The target is a macro domain-containing protein, possibly one domain of a longer chain. The site spans strands, short helices and loops on its surface, and the binder is a 78-residue helical miniprotein.

Target sequence: MELKEIKGDLIKLAKEGKFDVIAHGCNCQCMMGAGIAVLMRENFNAHKFELEHISHRADINKLGQIDFNTVNRQTGNVIRNWNSFEALYEGLIVVNAYTQFHGGANLDYEALQLCLRKMNAMFKGQRIGLPMIGCGIAGGDWNRVRHMIRQELVDCDVTIVIYNR

Starting binder: MREERRAILERRVENLEAIFYLAANKAAREHREESGGDEEAVEEFAEIILAAMEIMREILYEIYEEILEELEEEERRR

Folding the sequences together gives this model.
């Protein structure tokens, strides 16, 4: 499968309806304090999903897992009634992929691979928008991450959105 | 039943529910585009999809309840 890479603004494109699912890398400390995680928190309330179910801060069992919820792509509000006209036409799935235990330049490549596999299984046939996940503040090597994305998201329509000021 | 096992089961049911939602969302968007956004066509299709989703939800949660009951019976037999 060919991996599409474009320059743009992931948040803007998601609000414009270009993607069904967007994702970003998260740490298991559940701290969205830097990089694209701030934008995901501010625009789509991504921080509201992190502590649901059997999870807590500093939970090693989150490593390699994903959390997600449906938000209104325009307002960022979590859609609680997914069986609704709003969810059907304004819904955007926002994914927290737990790709590192600690924040900073601490990307765990095995965890990233597991997250991508779960995303492929969950979101088959969907349009997925990704940043250069794991590569900015997280310190990952884009060539290695790009290769992994190509190998793992084989059943999804993936677009990499590279931030260009 | 341990709360951890219940939470894991609930998460799996929610994941299955999300899969059906994603399929419904895709169908609704494609139909909206094909119909040129005609308001009546969009509403009719959405009503059909939402009715199907409600039936799916009922079935999933019925299965969830049956699994929970079986786990509780196993616990009582120990």
């Amino acid at each position: 499968m060919e991996l599409k890479e474009i320059k743009g603004d992931l948040i803007k494109l998601a609000k414009e309806g270009k993607f069904d699912v967007i994702a970003h890398g998260c740490n298991c400390q559940c701290m969205m304090g830097a990089g694209i995680a701030v934008l995901m928190r501010e625009n789509f309330n991504a921080h509201k999903f992190e502590l649901e179910h059997i999870s807590h801060r500093a939970d090693i069992n989150k490593l390699g897992q994903i959390d997600f919820n449906t938000v209104n792509r325009q307002t960022g509000n979590v859609i609680r009634n997914w069986n609704s006209f709003e969810a059907l036409y304004e819904g955007l799935i926002v994914v927290n992929a737990y790709t590192q235990f600690h924040g900073g330049a601490n990307l765990d490549y095995e965890a990233l691979q597991l997250c991508l596999r779960k995303m492929n299984a969950m979101f088959k046939g969907q349009r997925i928008g990704l940043p250069m996940i794991g590569c900015g503040i997280a310190g990952g090597d884009w060539n290695r991450v790009r290769h992994m994305i190509r190998q793992e998201l084989v059943d999804c329509d993936v677009t990499i959105v590279i931030y260009n000021r | 039943m341990r709360e951890e096992r219940r939470a894991i089961l609930e998460r799996r049911v929610e994941n299955l529910e999300a899969i059906f939602y994603l399929a419904a969302n895709k169908a609704a968007r494609e139909h909206r585009e094909e119909s040129g956004g005609d308001e009546e066509a969009v509403e009719e299709f959405a009503e059909i999809i939402l009715a199907a989703m409600e039936i799916m939800r009922e079935i999933l949660y019925e299965i969830y309840e049956e699994i929970l009951e079986e786990l509780e019976e196993e616990e009582r037999r120990r």

All structures and binding effects here are computed, not measured. Each mutant carries swaps in the binder and is compared with the incumbent, the best design so far.

## Mutant 1

Q: What follows from tyrosine in place of Glu17, methionine for Lys26, leucine for Arg29 and lysine for Arg32? Glu17 touches target Trp82, Lys26 grazes target Gly125, Arg29 pairs with target Asp20, and Arg32 meets target Tyr89.

A: The set is predicted to weaken binding, and no reliable pose emerges. Losing the Arg29 salt bridge may contribute.

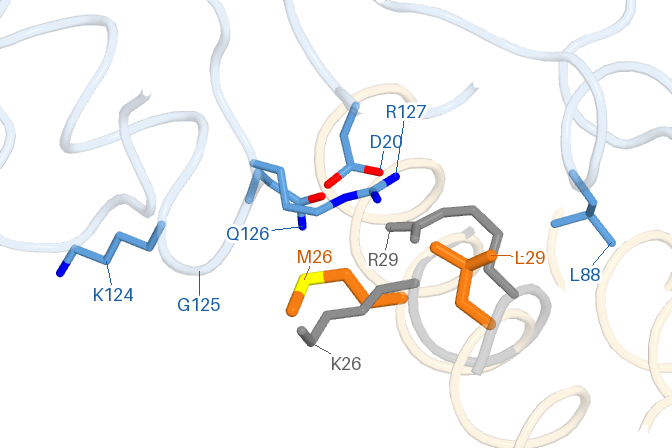
Binder Leu29 and Met26 (orange; old side chains gray), laid onto the incumbent's pose near target Asp20, Gly125 and Arg127 (blue). Throughout, dashed lines are the polar contacts of just the one model drawn; the text follows the consensus of the predictions, so the two can differ.

## Mutant 2

Q: How does the binder fare with glutamate in place of Tyr21, glycine for Ala24, leucine for Ala28 and glutamine for Arg57? Tyr21 contacts target Thr70, Trp82, Ala87 and Ile93, and the alanines lie by target Leu88.

A: The change is predicted to be neutral. Glu21 keeps only target Ala87, but Gln57 reaches target Trp82, so gains may offset losses.

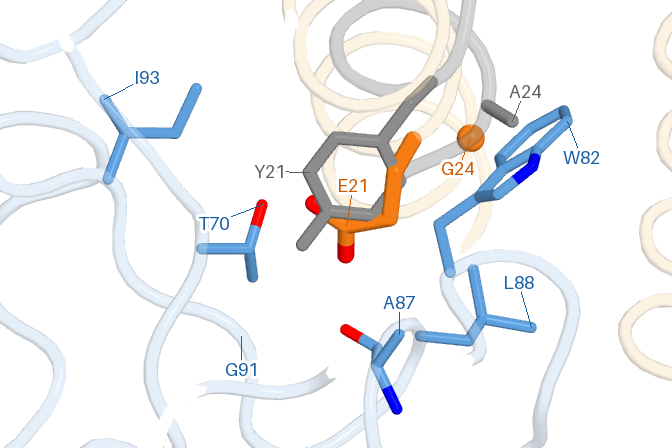
Binder Glu21 and Gly24 near target Thr70, Trp82, Ala87 and Leu88.

## Mutant 3

Q: What about leucine in place of both Ala7 and Ala28, aspartate for Asn25 and phenylalanine for Val42? Ala7 touches target Ile54, Asn25 hydrogen-bonds to target Leu88's backbone, and Ala28 and Val42 meet target Tyr89.

A: These swaps are predicted to be deleterious, leaving the placement uncertain. Aspartate cannot donate asparagine's hydrogen bond, and phenylalanine may crowd the interface.

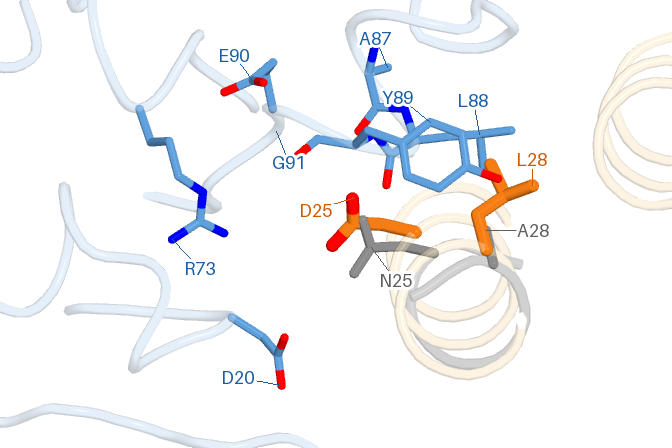
Binder Asp25 and Leu28, laid onto the incumbent's pose near target Asp20, Leu88 and Tyr89.

## Mutant 4

Q: Does glutamine in place of Met56, which has no lasting target contact, matter?

A: It is predicted to strengthen binding and is carried forward. Gln56 makes no lasting contact either, and binder Ala7 and Arg11 lose some, so the contacts do not explain the gain.

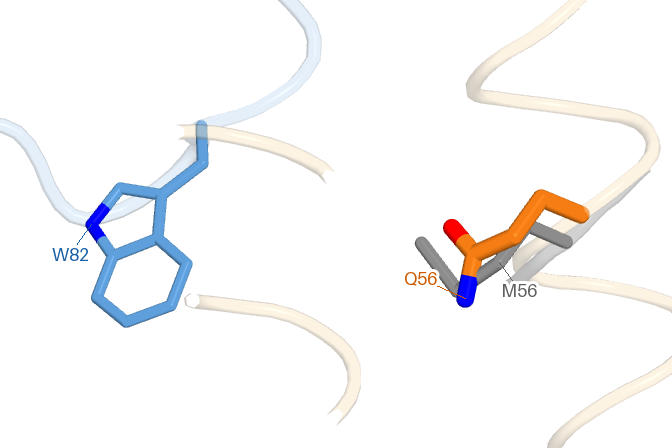
Binder Gln56 with target Trp82.

## Mutant 5

Q: Asn15 touches target Met122, and Asn25 hydrogen-bonds to the backbone of target Ala87 and Leu88. What happens with glutamate in place of Asn15 and methionine for Asn25?

A: The pair is predicted to be beneficial and joins the incumbent. Glu15 keeps its partner, Met25 rests against target Asp20, and binder Leu22 gains a backbone hydrogen bond to target Gln126. Closer seating may repay the lost bonds.

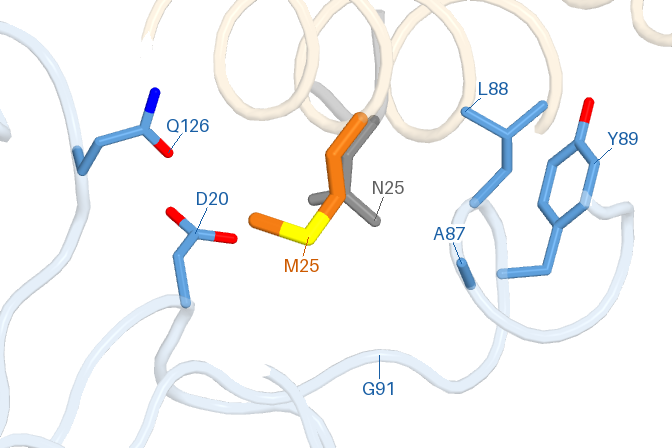
Binder Met25 near target Asp20, Ala87 and Leu88.

## Mutant 6

Q: What comes of glutamate in place of Tyr21, asparagine for Lys26, phenylalanine for Val42 and tyrosine for Arg57? Tyr21 lies against target Trp82 and its neighbors, Lys26 brushes target Gly125, and Val42 touches target Phe85 and Tyr89.

A: Binding is predicted to weaken greatly, with no trustworthy pose. Glu21 was tolerated in mutant 2, whereas Phe42 also appeared in mutant 3, making its bulk a suspect.

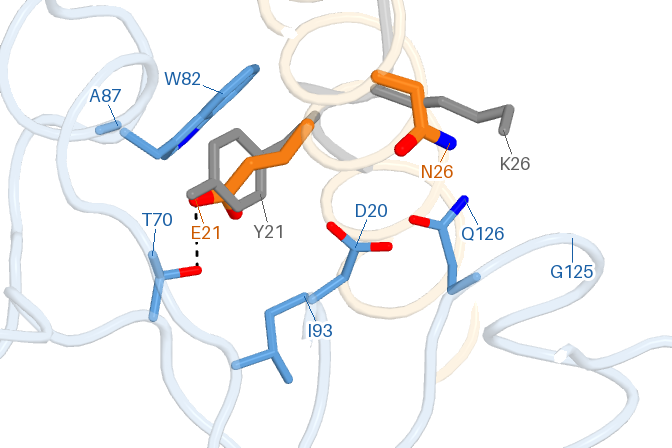
Binder Glu21 and Asn26 with target Trp82, Ile93 and Gly125.

## Mutant 7

Q: How about threonine in place of Glu4, lysine for Glu14, leucine for Tyr21 and lysine for Arg57? Of these, only Tyr21 steadily touches the target.

A: The combination is predicted to strengthen binding, and all four swaps stay. Lys14 forms a salt bridge with target Asp67 and hydrogen-bonds to target Phe68's backbone. Leu21 retains target Thr70 and Ala87, while binder Glu17, Phe20 and Lys57 make new contacts with target Trp82. Reversing the charge near an aspartate plausibly helps, though no swap is isolated.

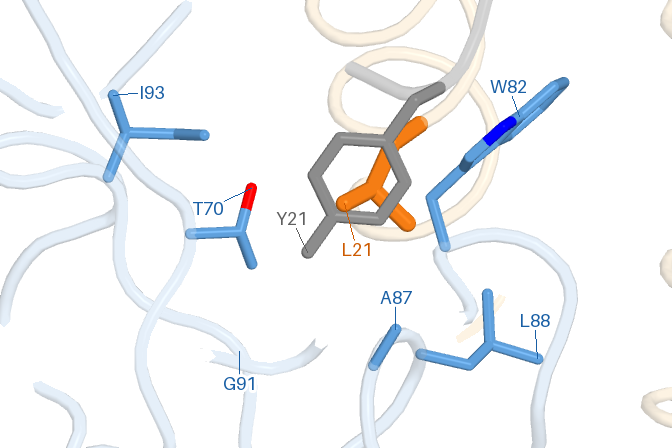
Binder Leu21 near target Thr70, Trp82 and Ala87.

## Mutant 8

Q: Arg2 grazes target Asn61, and Glu17 hydrogen-bonds to target Trp82. What does isoleucine in place of Arg2, with glutamine for Glu17, do?

A: Predicted binding is essentially unchanged. Gln17 loses the hydrogen bond but still touches the ring, suggesting that this bond is dispensable.

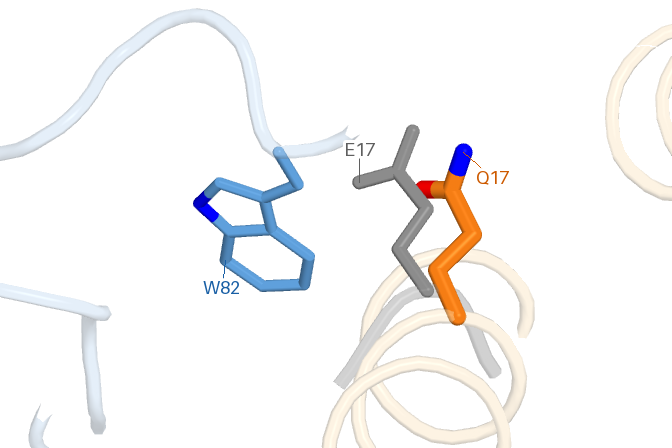
Binder Gln17 beside target Trp82.

## Mutant 9

Q: Glu43 has no steady partner on the target. What is the effect of methionine in its place?

A: The swap is predicted to be neutral. Met43 reaches target Phe85, but nonpolar contact at this edge apparently adds little.

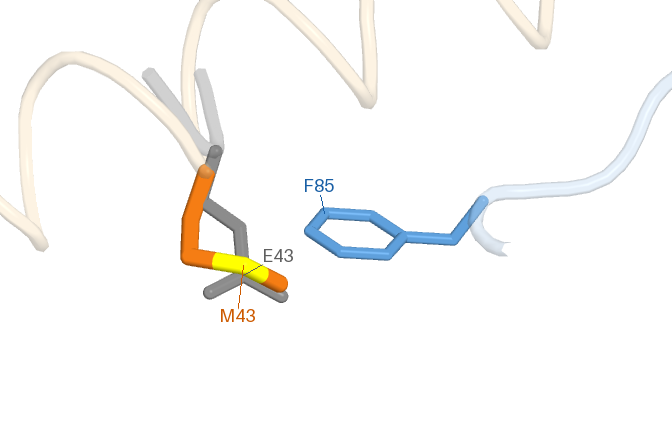
Binder Met43 beside target Phe85.

## Mutant 10

Q: What results from phenylalanine in place of Arg2, leucine for Ala28, glutamine for Met53 and glutamate for Lys57? Arg2 skims target Asn61, Ala28 touches target Leu88 and Tyr89, and the other two meet target Trp82.

A: Little changes in predicted binding. Gln53 and Glu57 keep that tryptophan contact, and Glu57 hydrogen-bonds to target Asn83 as binder Glu54 lets go. This flank seems to accept varied polar side chains.

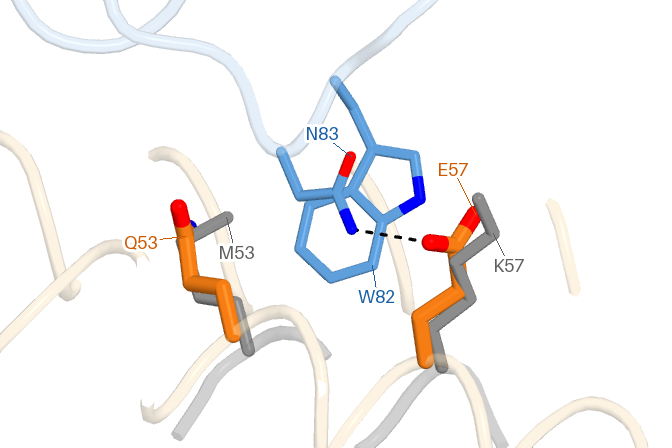
Binder Gln53 and Glu57 near target Trp82 and Asn83.

## Mutant 11

Q: Glu15 lies against target Phe68 and Met122. What happens with aspartate in its place?

A: This is predicted to be neutral. The shorter acid keeps only target Met122, so reaching the phenylalanine from here seems unimportant.

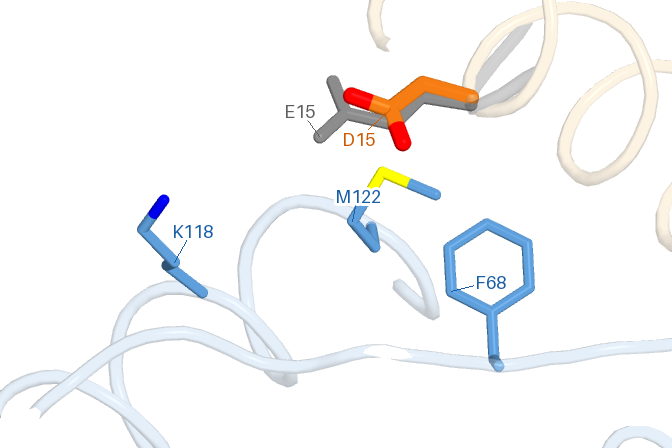
Binder Asp15 near target Phe68, Lys118 and Met122.

## Mutant 12

Q: What about valine in place of Arg2, which grazes target Asn61, and arginine for Lys26, which hydrogen-bonds to target Gly125's backbone?

A: The pair is predicted to make no appreciable difference. Both contacts persist, presumably because arginine donates hydrogen bonds much as lysine does.

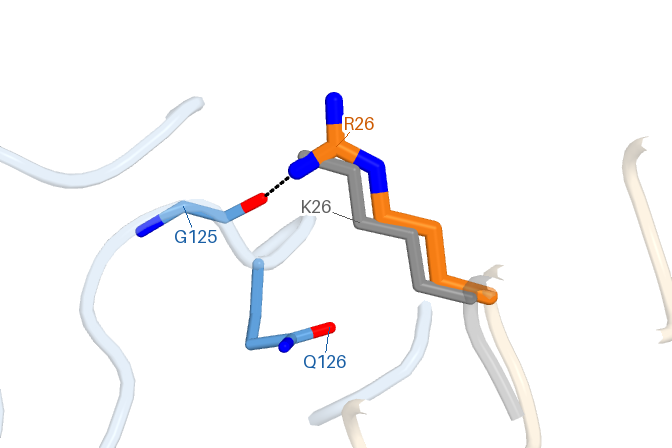
Binder Arg26 near target Gly125 and Gln126.

## Mutant 13

Q: What follows from glutamine in place of Arg11, methionine for Glu17, glutamate for Met25 and tryptophan for Leu50? Arg11 brushes target Gln65, Glu17 bonds to target Trp82, and Met25 and Leu50 now both touch target Leu88.

A: The mutant is predicted to weaken binding. The pose shifts, Trp50 loses target Leu88, and binder Lys14 parts from target Asp67 and Phe68. The large ring, or an acid at position 25 as in mutant 3, may unseat the helices.

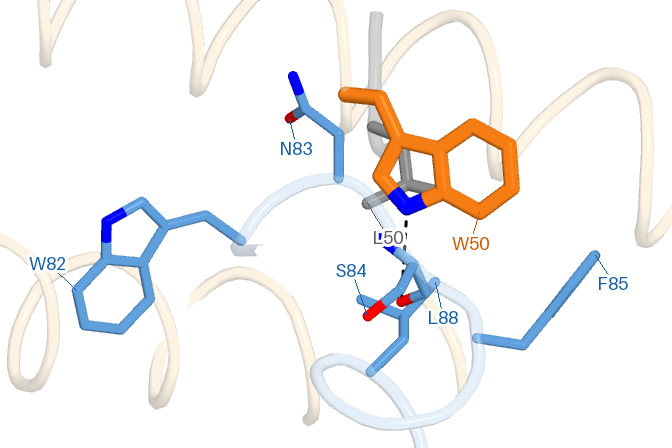
Binder Trp50 near target Asn83, Phe85 and Leu88.

## Mutant 14

Q: How does the binder fare with isoleucine in place of Arg11, leucine for Lys14, proline for Ala46 and glutamine for Glu47? Lys14 engages target Asp67 and Phe68, Ala46 touches target Phe85, and the others contribute little contact.

A: The set is predicted to be strongly deleterious. Ile11 and Leu14 settle against target Leu51 instead. Leucine cannot replace lysine's polar bonds, and proline may distort the second helix.

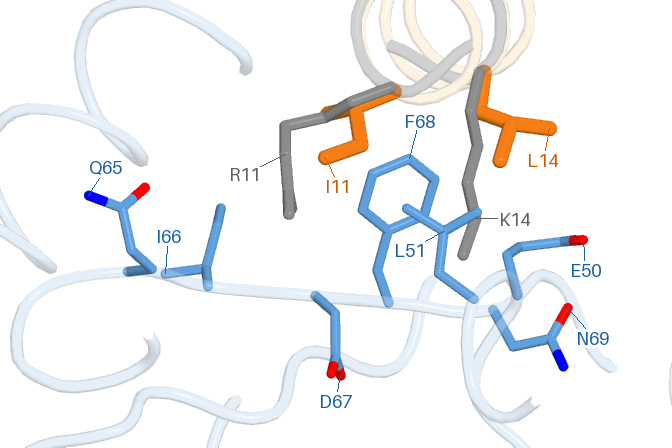
Binder Leu14 and Ile11 near target Leu51, Asp67 and Phe68.

## Mutant 15

Q: What comes of glutamine in place of Arg11, glycine for Ala18, and alanine for both Glu43 and Glu54? Arg11 skims target Gln65, Ala18 touches target Phe68, and Glu54 hydrogen-bonds to target Asn83.

A: The result is predicted to be neutral. Gly18 and Ala54 only graze their partners, suggesting that neither original contact is essential.

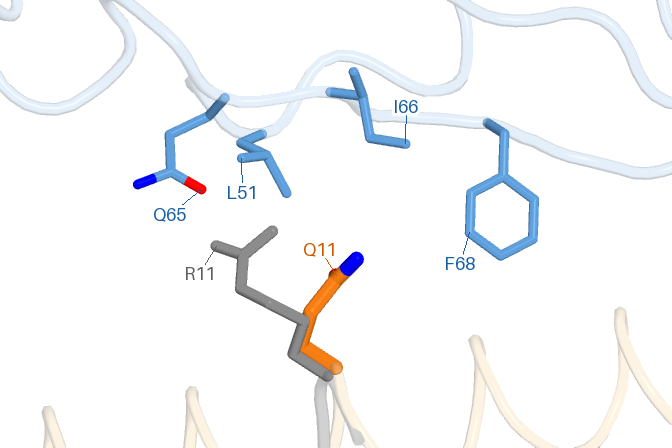
Binder Gln11 near target Gln65, Ile66 and Phe68.

## Mutant 16

Q: What about glycine in place of Ala7, isoleucine for Phe20, leucine for Ala28 and lysine for Glu47? Phe20 touches target Trp82, Ala28 meets target Leu88 and Tyr89, and the others lack steady partners.

A: Together they are predicted to strengthen binding, giving a new incumbent. Ile20 keeps target Trp82, Leu28 rests on target Tyr89, and Lys47 reaches target Phe85. Better fit around these rings may help, although Leu28 brought no net gain in earlier combinations.

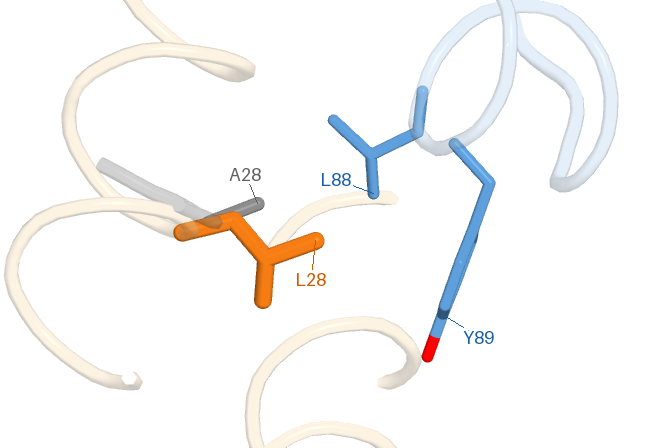
Binder Leu28 near target Leu88 and Tyr89.

## Mutant 17

Q: What results from valine in place of Ile19, phenylalanine for Leu22, methionine for Arg29 and alanine for Tyr61? Ile19 grazes target Met122, Leu22 nestles among target Val21, Ile93, Phe123 and Gln126, Arg29 pairs with target Asp20, and Tyr61 hydrogen-bonds to target Trp82.

A: A large weakening of binding is predicted. Phe22 keeps its neighbors but loses the backbone bond to target Gln126, and the salt bridge and tyrosine bond vanish. Any of these losses could matter, and mutant 1 also lacked Arg29.

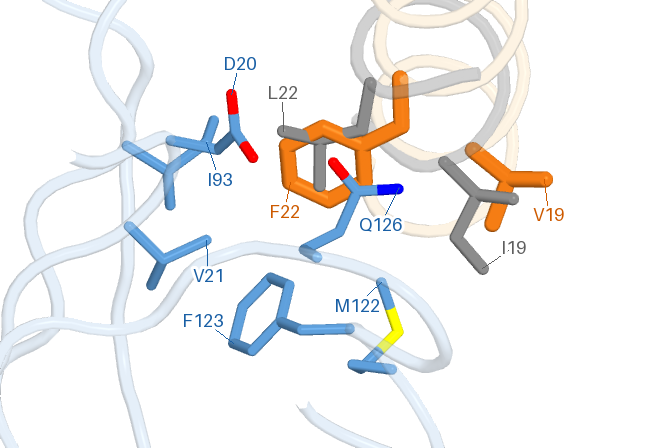
Binder Phe22 and Val19 near target Ile93, Met122, Phe123 and Gln126.

## Mutant 18

Q: What happens with lysine in place of Glu10, which has no steady partner, and methionine for Glu43, which brushes target Tyr89?

A: The swaps are predicted to be neutral. Lys10 finds no partner, and Met43 again touches target Phe85 to little apparent effect.

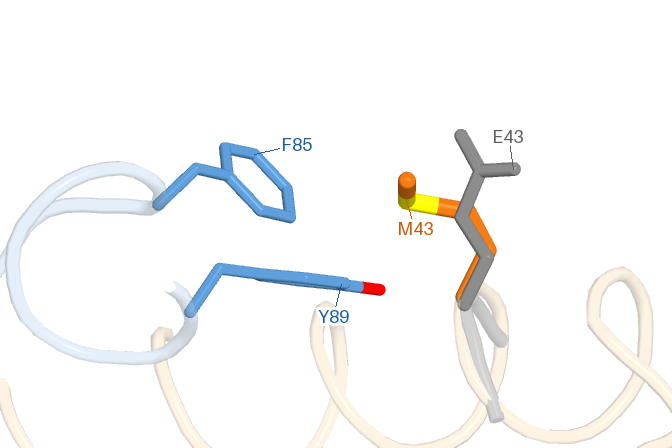
Binder Met43 near target Phe85 and Tyr89.

## What the predictions favor

The best design is mutant 16, which also carries the swaps of mutants 4, 5 and 7. Its interface is confidently modelled, and it is predicted to bind far better than the start.

Final binder: MRETRRGILERRVKELEAIILLAAMKALREHREESGGDEEAVEEFAKIILAAMEIQKEILYEIYEEILEELEEEERRR

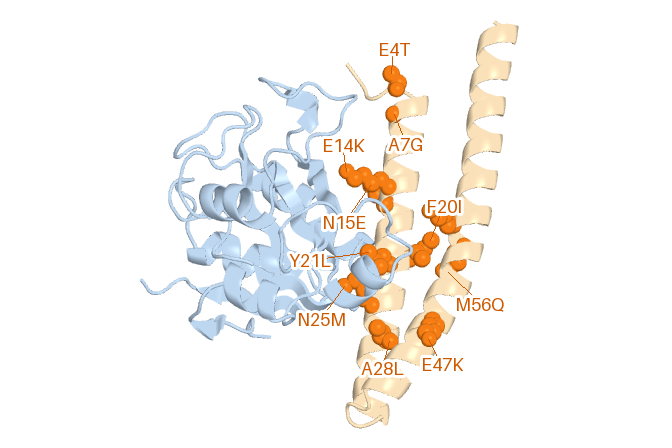
The final complex, with the target pale blue, the binder pale orange and changed side chains as orange spheres.

The predictions favor a core of medium-sized nonpolar side chains. Binder Leu22 sits against target Val21, Ile93 and Phe123, while binder Leu21, Met25, Leu28, Ile49 and Leu50 cover the target's loop-and-helix stretch from Asn83 to Gly91. Binder Glu17, Ile20, Met53, Lys57 and Tyr61 surround target Trp82, where several side-chain types are tolerated.

Basic residues are favored at the edges: binder Arg29 for target Asp20, lysine or arginine at binder position 26 for target Gly125's backbone, and binder Lys14. In the final model, that lysine hydrogen-bonds to target Phe68 and Asn69 rather than pairing with target Asp67.

The features to avoid, all inferred from combined swaps, are nonpolar replacements at binder positions 14 and 29, acids at 25, bulky aromatics at 22, 42 and 50, proline at 46, and loss of the tyrosine at 61.